The target was a glycosyltransferase from an unclassified Microcoleus: MKEEQLQKVALTITHAGMNTTLESLSYGVPLVAIPVANDQPGIAARIAYTGVGEVVSLKELSVAKLRSTIETVLTQDSYKQRAIQMQGGSSSLMSLP

The starting binder was a nanobody, numbered here sequentially along its chain: QVQLVESGGGLVQAGDSLRLSCAASGLTSSILSMGWFRQAPGREREFVASIRWSDGKTYGTDSVKGRFAISRDNAKNTMYLQMNSLKPEDTAVYYCAARGLSGDYYVKEYWGQGTQVTVSS

All structures, and all judgments of whether binding rose, fell or held, were computed rather than measured.

The predicted outcome for Ser54Gly/Tyr106Ile, compared with the starting nanobody, was a loss. Binder Tyr106, in CDR3, had rested against target Met1, Val9 and Thr12, whereas Ser54, in CDR2, had only grazed target Arg67. The mutant could not be placed reliably. Losing the broad aromatic ring was a plausible cause, although the substitutions were not separated.

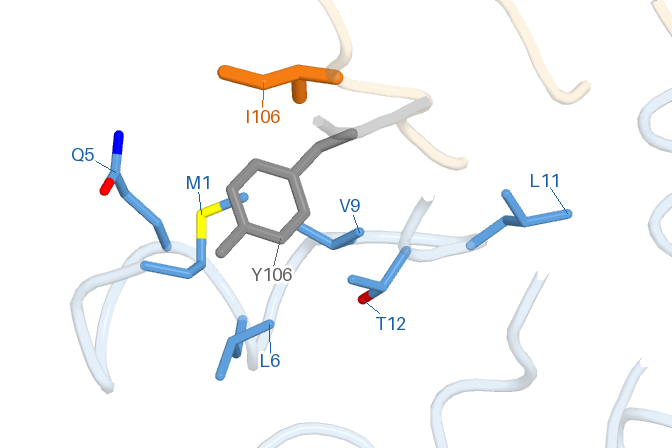
Tyr106Ile is shown with the old side chain gray, the new one orange and target residues, including Met1, Val9 and Thr12, blue. In every panel, a dashed line is a polar contact in that particular model; the text counts only contacts that most of the models share.

For Leu32Val/Val107Ala, binding was expected to rise sharply, and this mutant became the incumbent, the design to beat. In CDR1, Leu32 had brushed target Ile70, while Val32 lay against target Glu71 and Leu74. Binder Ala107 kept the backbone hydrogen bonds to target Ala10 and Leu11 but packed against Leu74 instead of Leu11. The nanobody shifted, losing the salt bridge from its Arg52 to target Glu71, while its Ser33 gained hydrogen bonds to target Thr75 and the Leu74 backbone. Smaller side chains may have allowed closer seating against the helix.

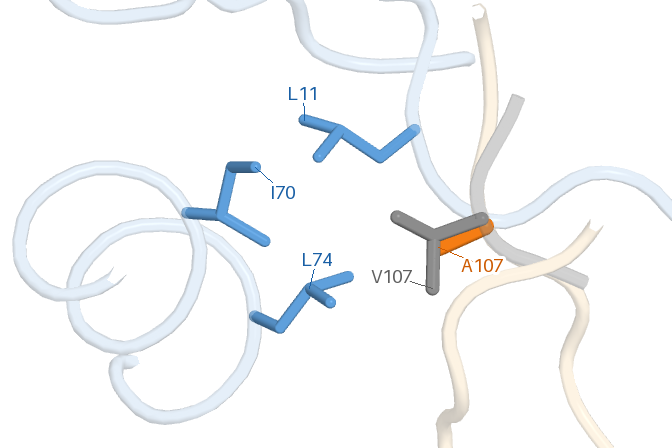
Val107Ala is shown with target Leu11, Ile70 and Leu74.

Between Ser50Thr/Arg52Leu and the incumbent, the predicted advantage lay heavily with the incumbent. In CDR2, Ser50 had hydrogen-bonded to the backbone of target Thr75, but Thr50 found no lasting partner. Binder Leu52 touched target Glu71, as arginine had. Binder Ser33 also lost its hold on target Leu74 and Thr75, suggesting an easily disturbed polar network.

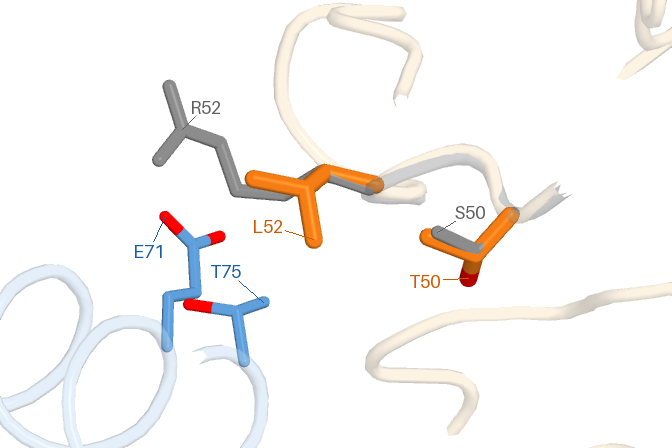
Ser50Thr/Arg52Leu is shown with target Glu71 and Thr75, the old binder laid onto the new pose.

Lys108Val was computed to destabilize binding. This CDR3 lysine had only skimmed target Lys8, Val9 and Ala10. Valine packed against target Lys8, but the hydrogen bond from binder Ser33 to target Thr75 disappeared, perhaps outweighing the new contact.

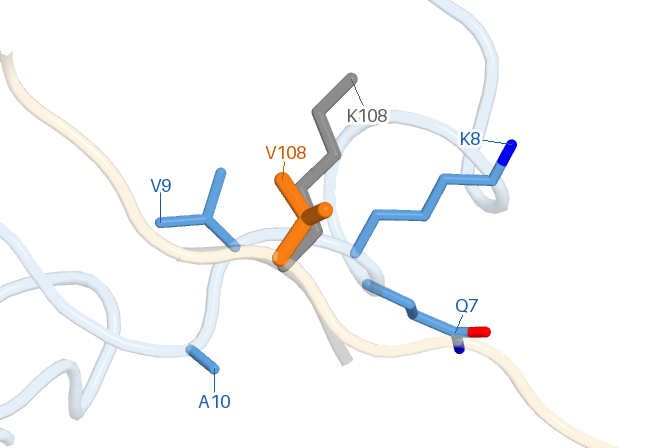
Lys108Val is shown with target Gln7 through Ala10.

The modelled outcome for Asp104Tyr was a gain over the incumbent, and the substitution was carried forward. Both residues at this CDR3 position made only glancing contact with target Ile13, so the contacts did not explain the improvement.

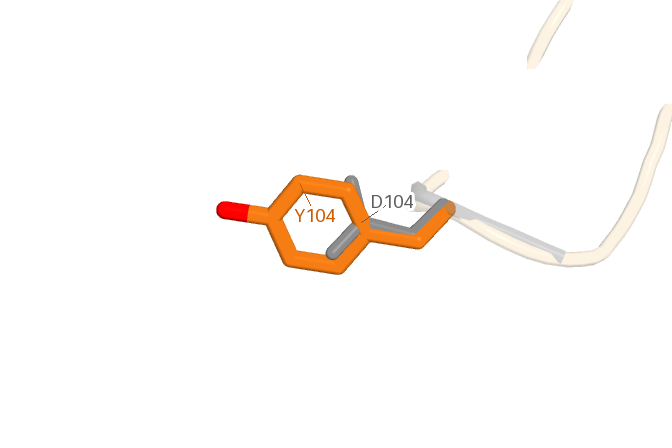
Asp104Tyr is shown with no target residue near enough to draw.

For Val32Arg, binding was predicted to fall steeply. Binder Val32 had leaned on target Leu74, and with arginine no dependable complex emerged. A long, charged side chain probably suited this nonpolar contact poorly.

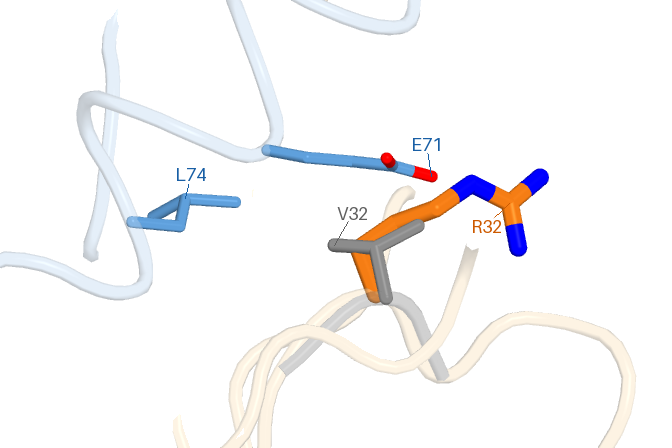
Val32Arg is laid onto the earlier pose beside target Glu71 and Leu74.

Against Ser50His/Tyr106Gly, the incumbent held a large computed advantage. Binder His50 preserved serine's hydrogen bond to the target Thr75 backbone and packed against Thr75 and Asp77. Binder Gly106, however, traded the ring's contacts with target Met1, Val9 and Thr12 for faint ones with Leu11 and Ile13, and binder Ser33 lost part of its grip. Glycine may have both removed packing surface and loosened CDR3, though histidine could also have contributed.

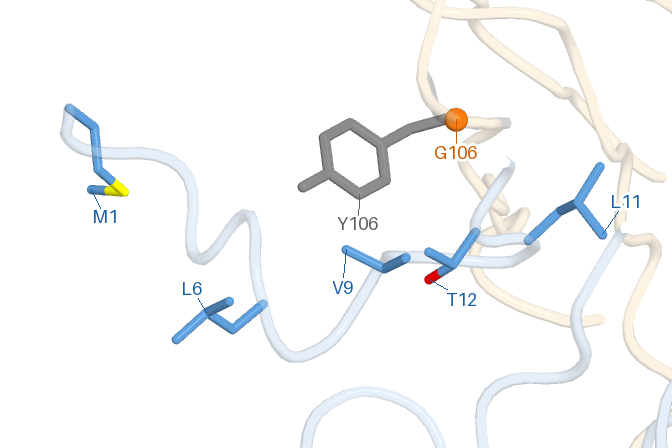
Tyr106Gly is shown with target Met1, Leu6, Val9, Leu11 and Thr12.

The predicted verdict on Lys108Tyr/Glu109Leu was strong destabilization of binding. Binder Lys108 had made little contact, but neighboring Glu109 had formed a backbone hydrogen bond with target Lys8. The mutant had no convincing placement. Since leucine offers the same backbone groups, any harm to that pairing was presumably indirect.

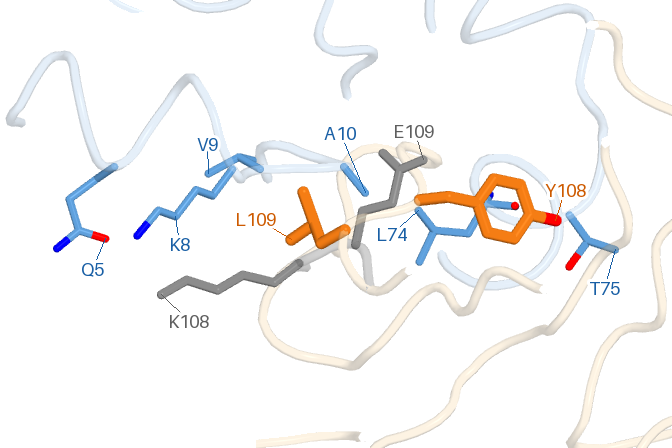
Lys108Tyr/Glu109Leu is laid onto the earlier pose near target Lys8, Val9 and Ala10.

Relative to the incumbent, Ser50Arg/Ser54Ile gave a large predicted loss. Binder Ser50 and Ser54 had hydrogen-bonded to the target's Thr75 backbone and Glu71, respectively. The new arginine formed a salt bridge with target Glu71, while the isoleucine scarcely reached target Arg67. The nanobody moved, and its Ser33 let go of target Leu74 and Thr75. The charge pair apparently could not replace the serines' short-range bonds.

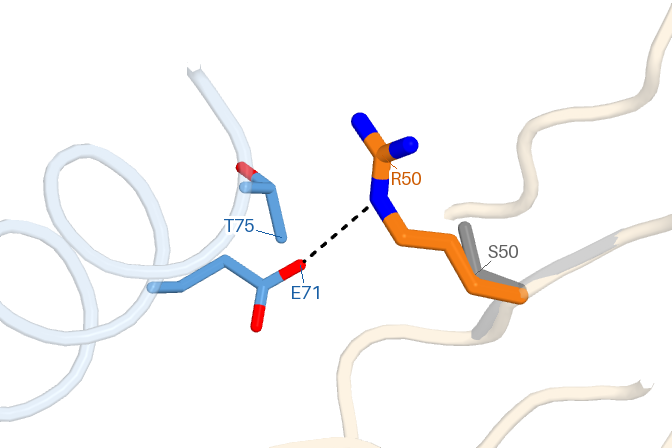
Ser50Arg is shown with target Glu71 and Thr75, the old binder laid onto the new pose.

With Gly100Glu, binding was expected to fall. Neither residue at this CDR3 position touched the target consistently. Elsewhere, the backbones of binder Ser29 and Ile31 gained hydrogen bonds to target Arg67, while binder Ser33, Arg99 and Tyr106 lost packing against target Thr75, Ala10 and Met1, respectively. The effect therefore seemed indirect.

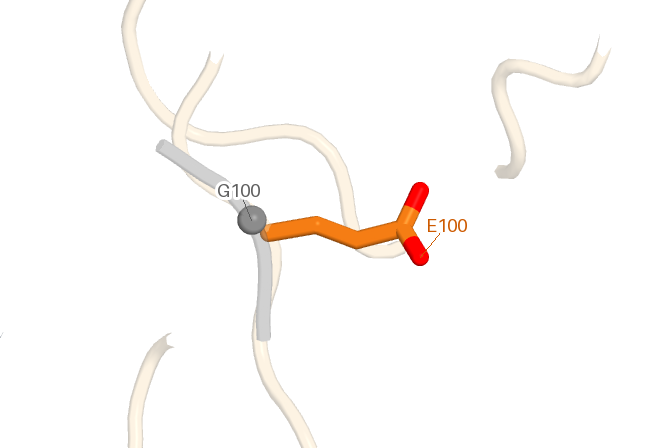
Gly100Glu is shown with no target residue near enough to draw.

The computed comparison of Val32Ile/Tyr59Leu with the incumbent strongly favored the incumbent. Binder Ile32 retained valine's contact with target Leu74. In CDR2, Tyr59 had covered target Thr75 and Gln76 and hydrogen-bonded to the latter, whereas leucine, lacking both ring and hydroxyl, made no persistent contact. The binder shifted and its Ser33 disengaged. These changes pointed toward position 59 without isolating it.

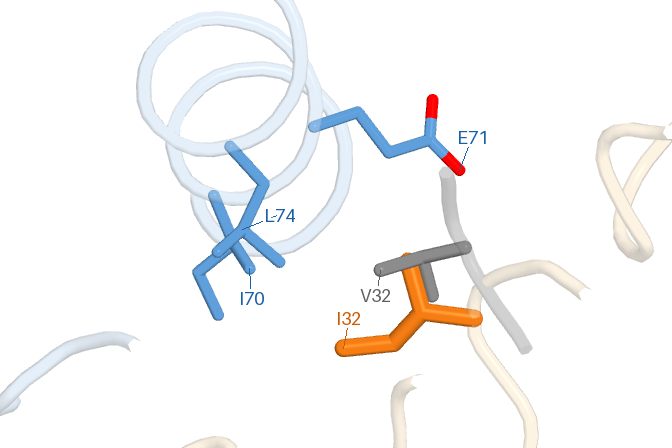
Val32Ile is shown with target Ile70, Glu71 and Leu74.

Ala107Ile was modelled as greatly destabilizing for binding. Isoleucine kept alanine's backbone bonds and its packing against target Leu11 and Leu74, and even reached Ile70. Yet binder Ser33 lost its contacts with target Leu74 and Thr75. Extra bulk probably propped the nanobody away from the helix, consistent with those contacts first appearing when alanine replaced valine here.

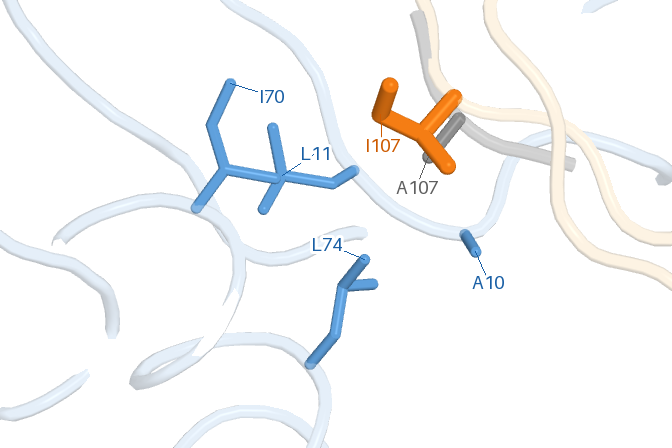
Ala107Ile is shown with target Ala10, Leu11, Ile70 and Leu74.

The predicted result of Tyr59Asn/Glu109Trp was a large loss against the incumbent. Binder Tyr59 had engaged target Thr75 and Gln76, and binder Glu109 had paired with the backbone of target Lys8. No trustworthy arrangement was found for the mutant. Asparagine's short reach, tryptophan's bulk or both could have been responsible.

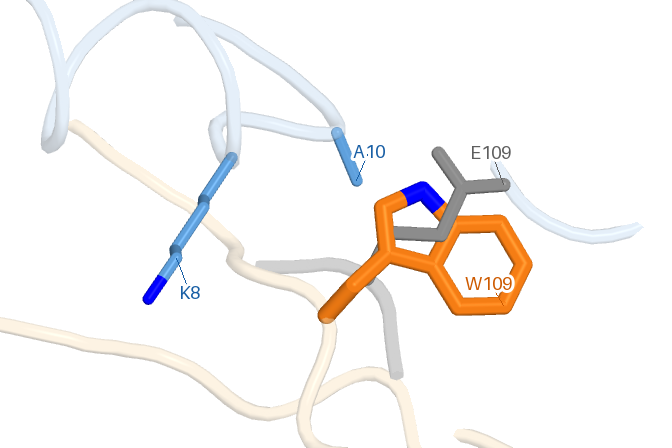
Glu109Trp is shown with target Lys8 and Ala10.

For Val32Leu/Gly100Glu, binding was predicted to rise, and both substitutions entered the incumbent. Where valine had met only target Leu74, the restored leucine also reached Arg67 and Glu71. Binder Ser30, Arg52 and Ser54 gained hydrogen bonds to target Arg67, Thr72 and Glu71, respectively, although binder Ser33 lost its bond to the target Leu74 backbone. Because Gly100Glu alone had been unfavorable, leucine appeared to supply the gain. Its longer reach may have become useful once the nanobody had reseated.

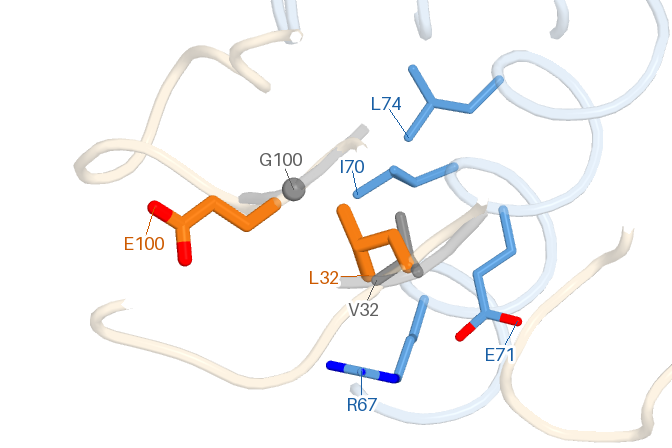
Val32Leu/Gly100Glu is shown with target Arg67, Ile70, Glu71 and Leu74.

Set against Leu32Arg/Ser54Asp, the incumbent had a wide predicted advantage. Binder Leu32 had spanned target Arg67, Glu71 and Leu74, and binder Ser54 had hydrogen-bonded to that glutamate. The mutant's position was uncertain. Arginine had already fared badly alone, and aspartate may have added repulsion from target Glu71.

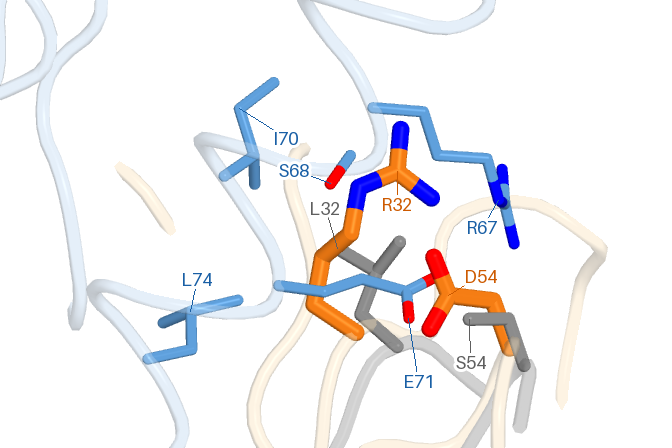
Leu32Arg/Ser54Asp is laid onto the earlier pose near target Arg67, Glu71 and Leu74.

Leu32Tyr/Lys108Ala was computed to destabilize binding severely, and it yielded no well-defined complex. Binder Leu32 had fitted against the target helix, while binder Lys108 had merely brushed target Lys8 and Ala10. A rigid ring may have crowded the helix, although replacing the lysine had also been costly before.

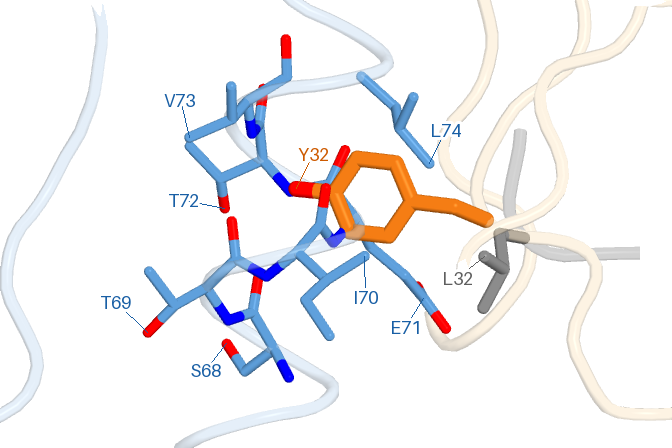
Leu32Tyr is laid onto the earlier pose beside target Ser68 through Leu74.

The best design overall, predicted to bind far better than the start and with a confidently modelled interface, carried Gly100Glu/Asp104Tyr/Val107Ala: QVQLVESGGGLVQAGDSLRLSCAASGLTSSILSMGWFRQAPGREREFVASIRWSDGKTYGTDSVKGRFAISRDNAKNTMYLQMNSLKPEDTAVYYCAARELSGYYYAKEYWGQGTQVTVSS

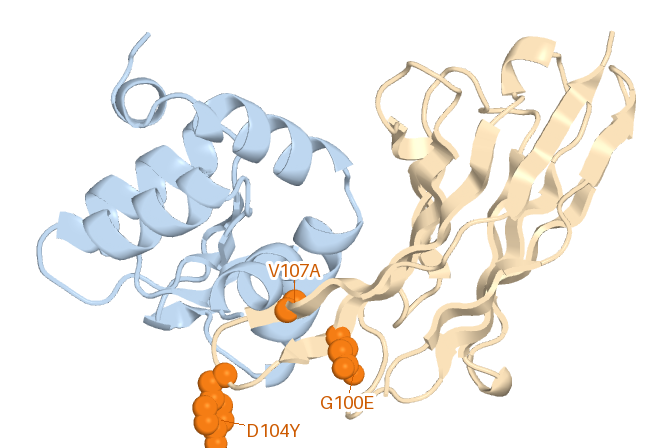
The final complex is shown with the target pale blue, the binder pale orange and the side chains that differ from the start as orange spheres.

The predictions favored a binder whose residues 105, 107 and 109 paired backbone to backbone with target Ile13, Leu11, Ala10 and Lys8, with a small alanine at 107 and an aromatic tyrosine at 106. Along the target surface from Arg67 to Gln76, they favored an aliphatic residue at binder position 32, ultimately leucine, and small hydrogen-bonding serines at 30, 33, 50 and 54, supported by binder Arg52, Tyr59 and Arg99. Tyrosine was preferred to aspartate at 104 for no evident reason. In the binder, the predictions disfavored arginine at 32, isoleucine at 107, valine at 108 and Glu100 without Leu32. Less certainly, since the evidence came from paired substitutions, they also disfavored a ring at 32 and replacement of Ser50, Arg52, Ser54, Tyr59, Tyr106 or Glu109. Added local packing generally did not pay when it cost the hydrogen bond between binder Ser33 and target Thr75.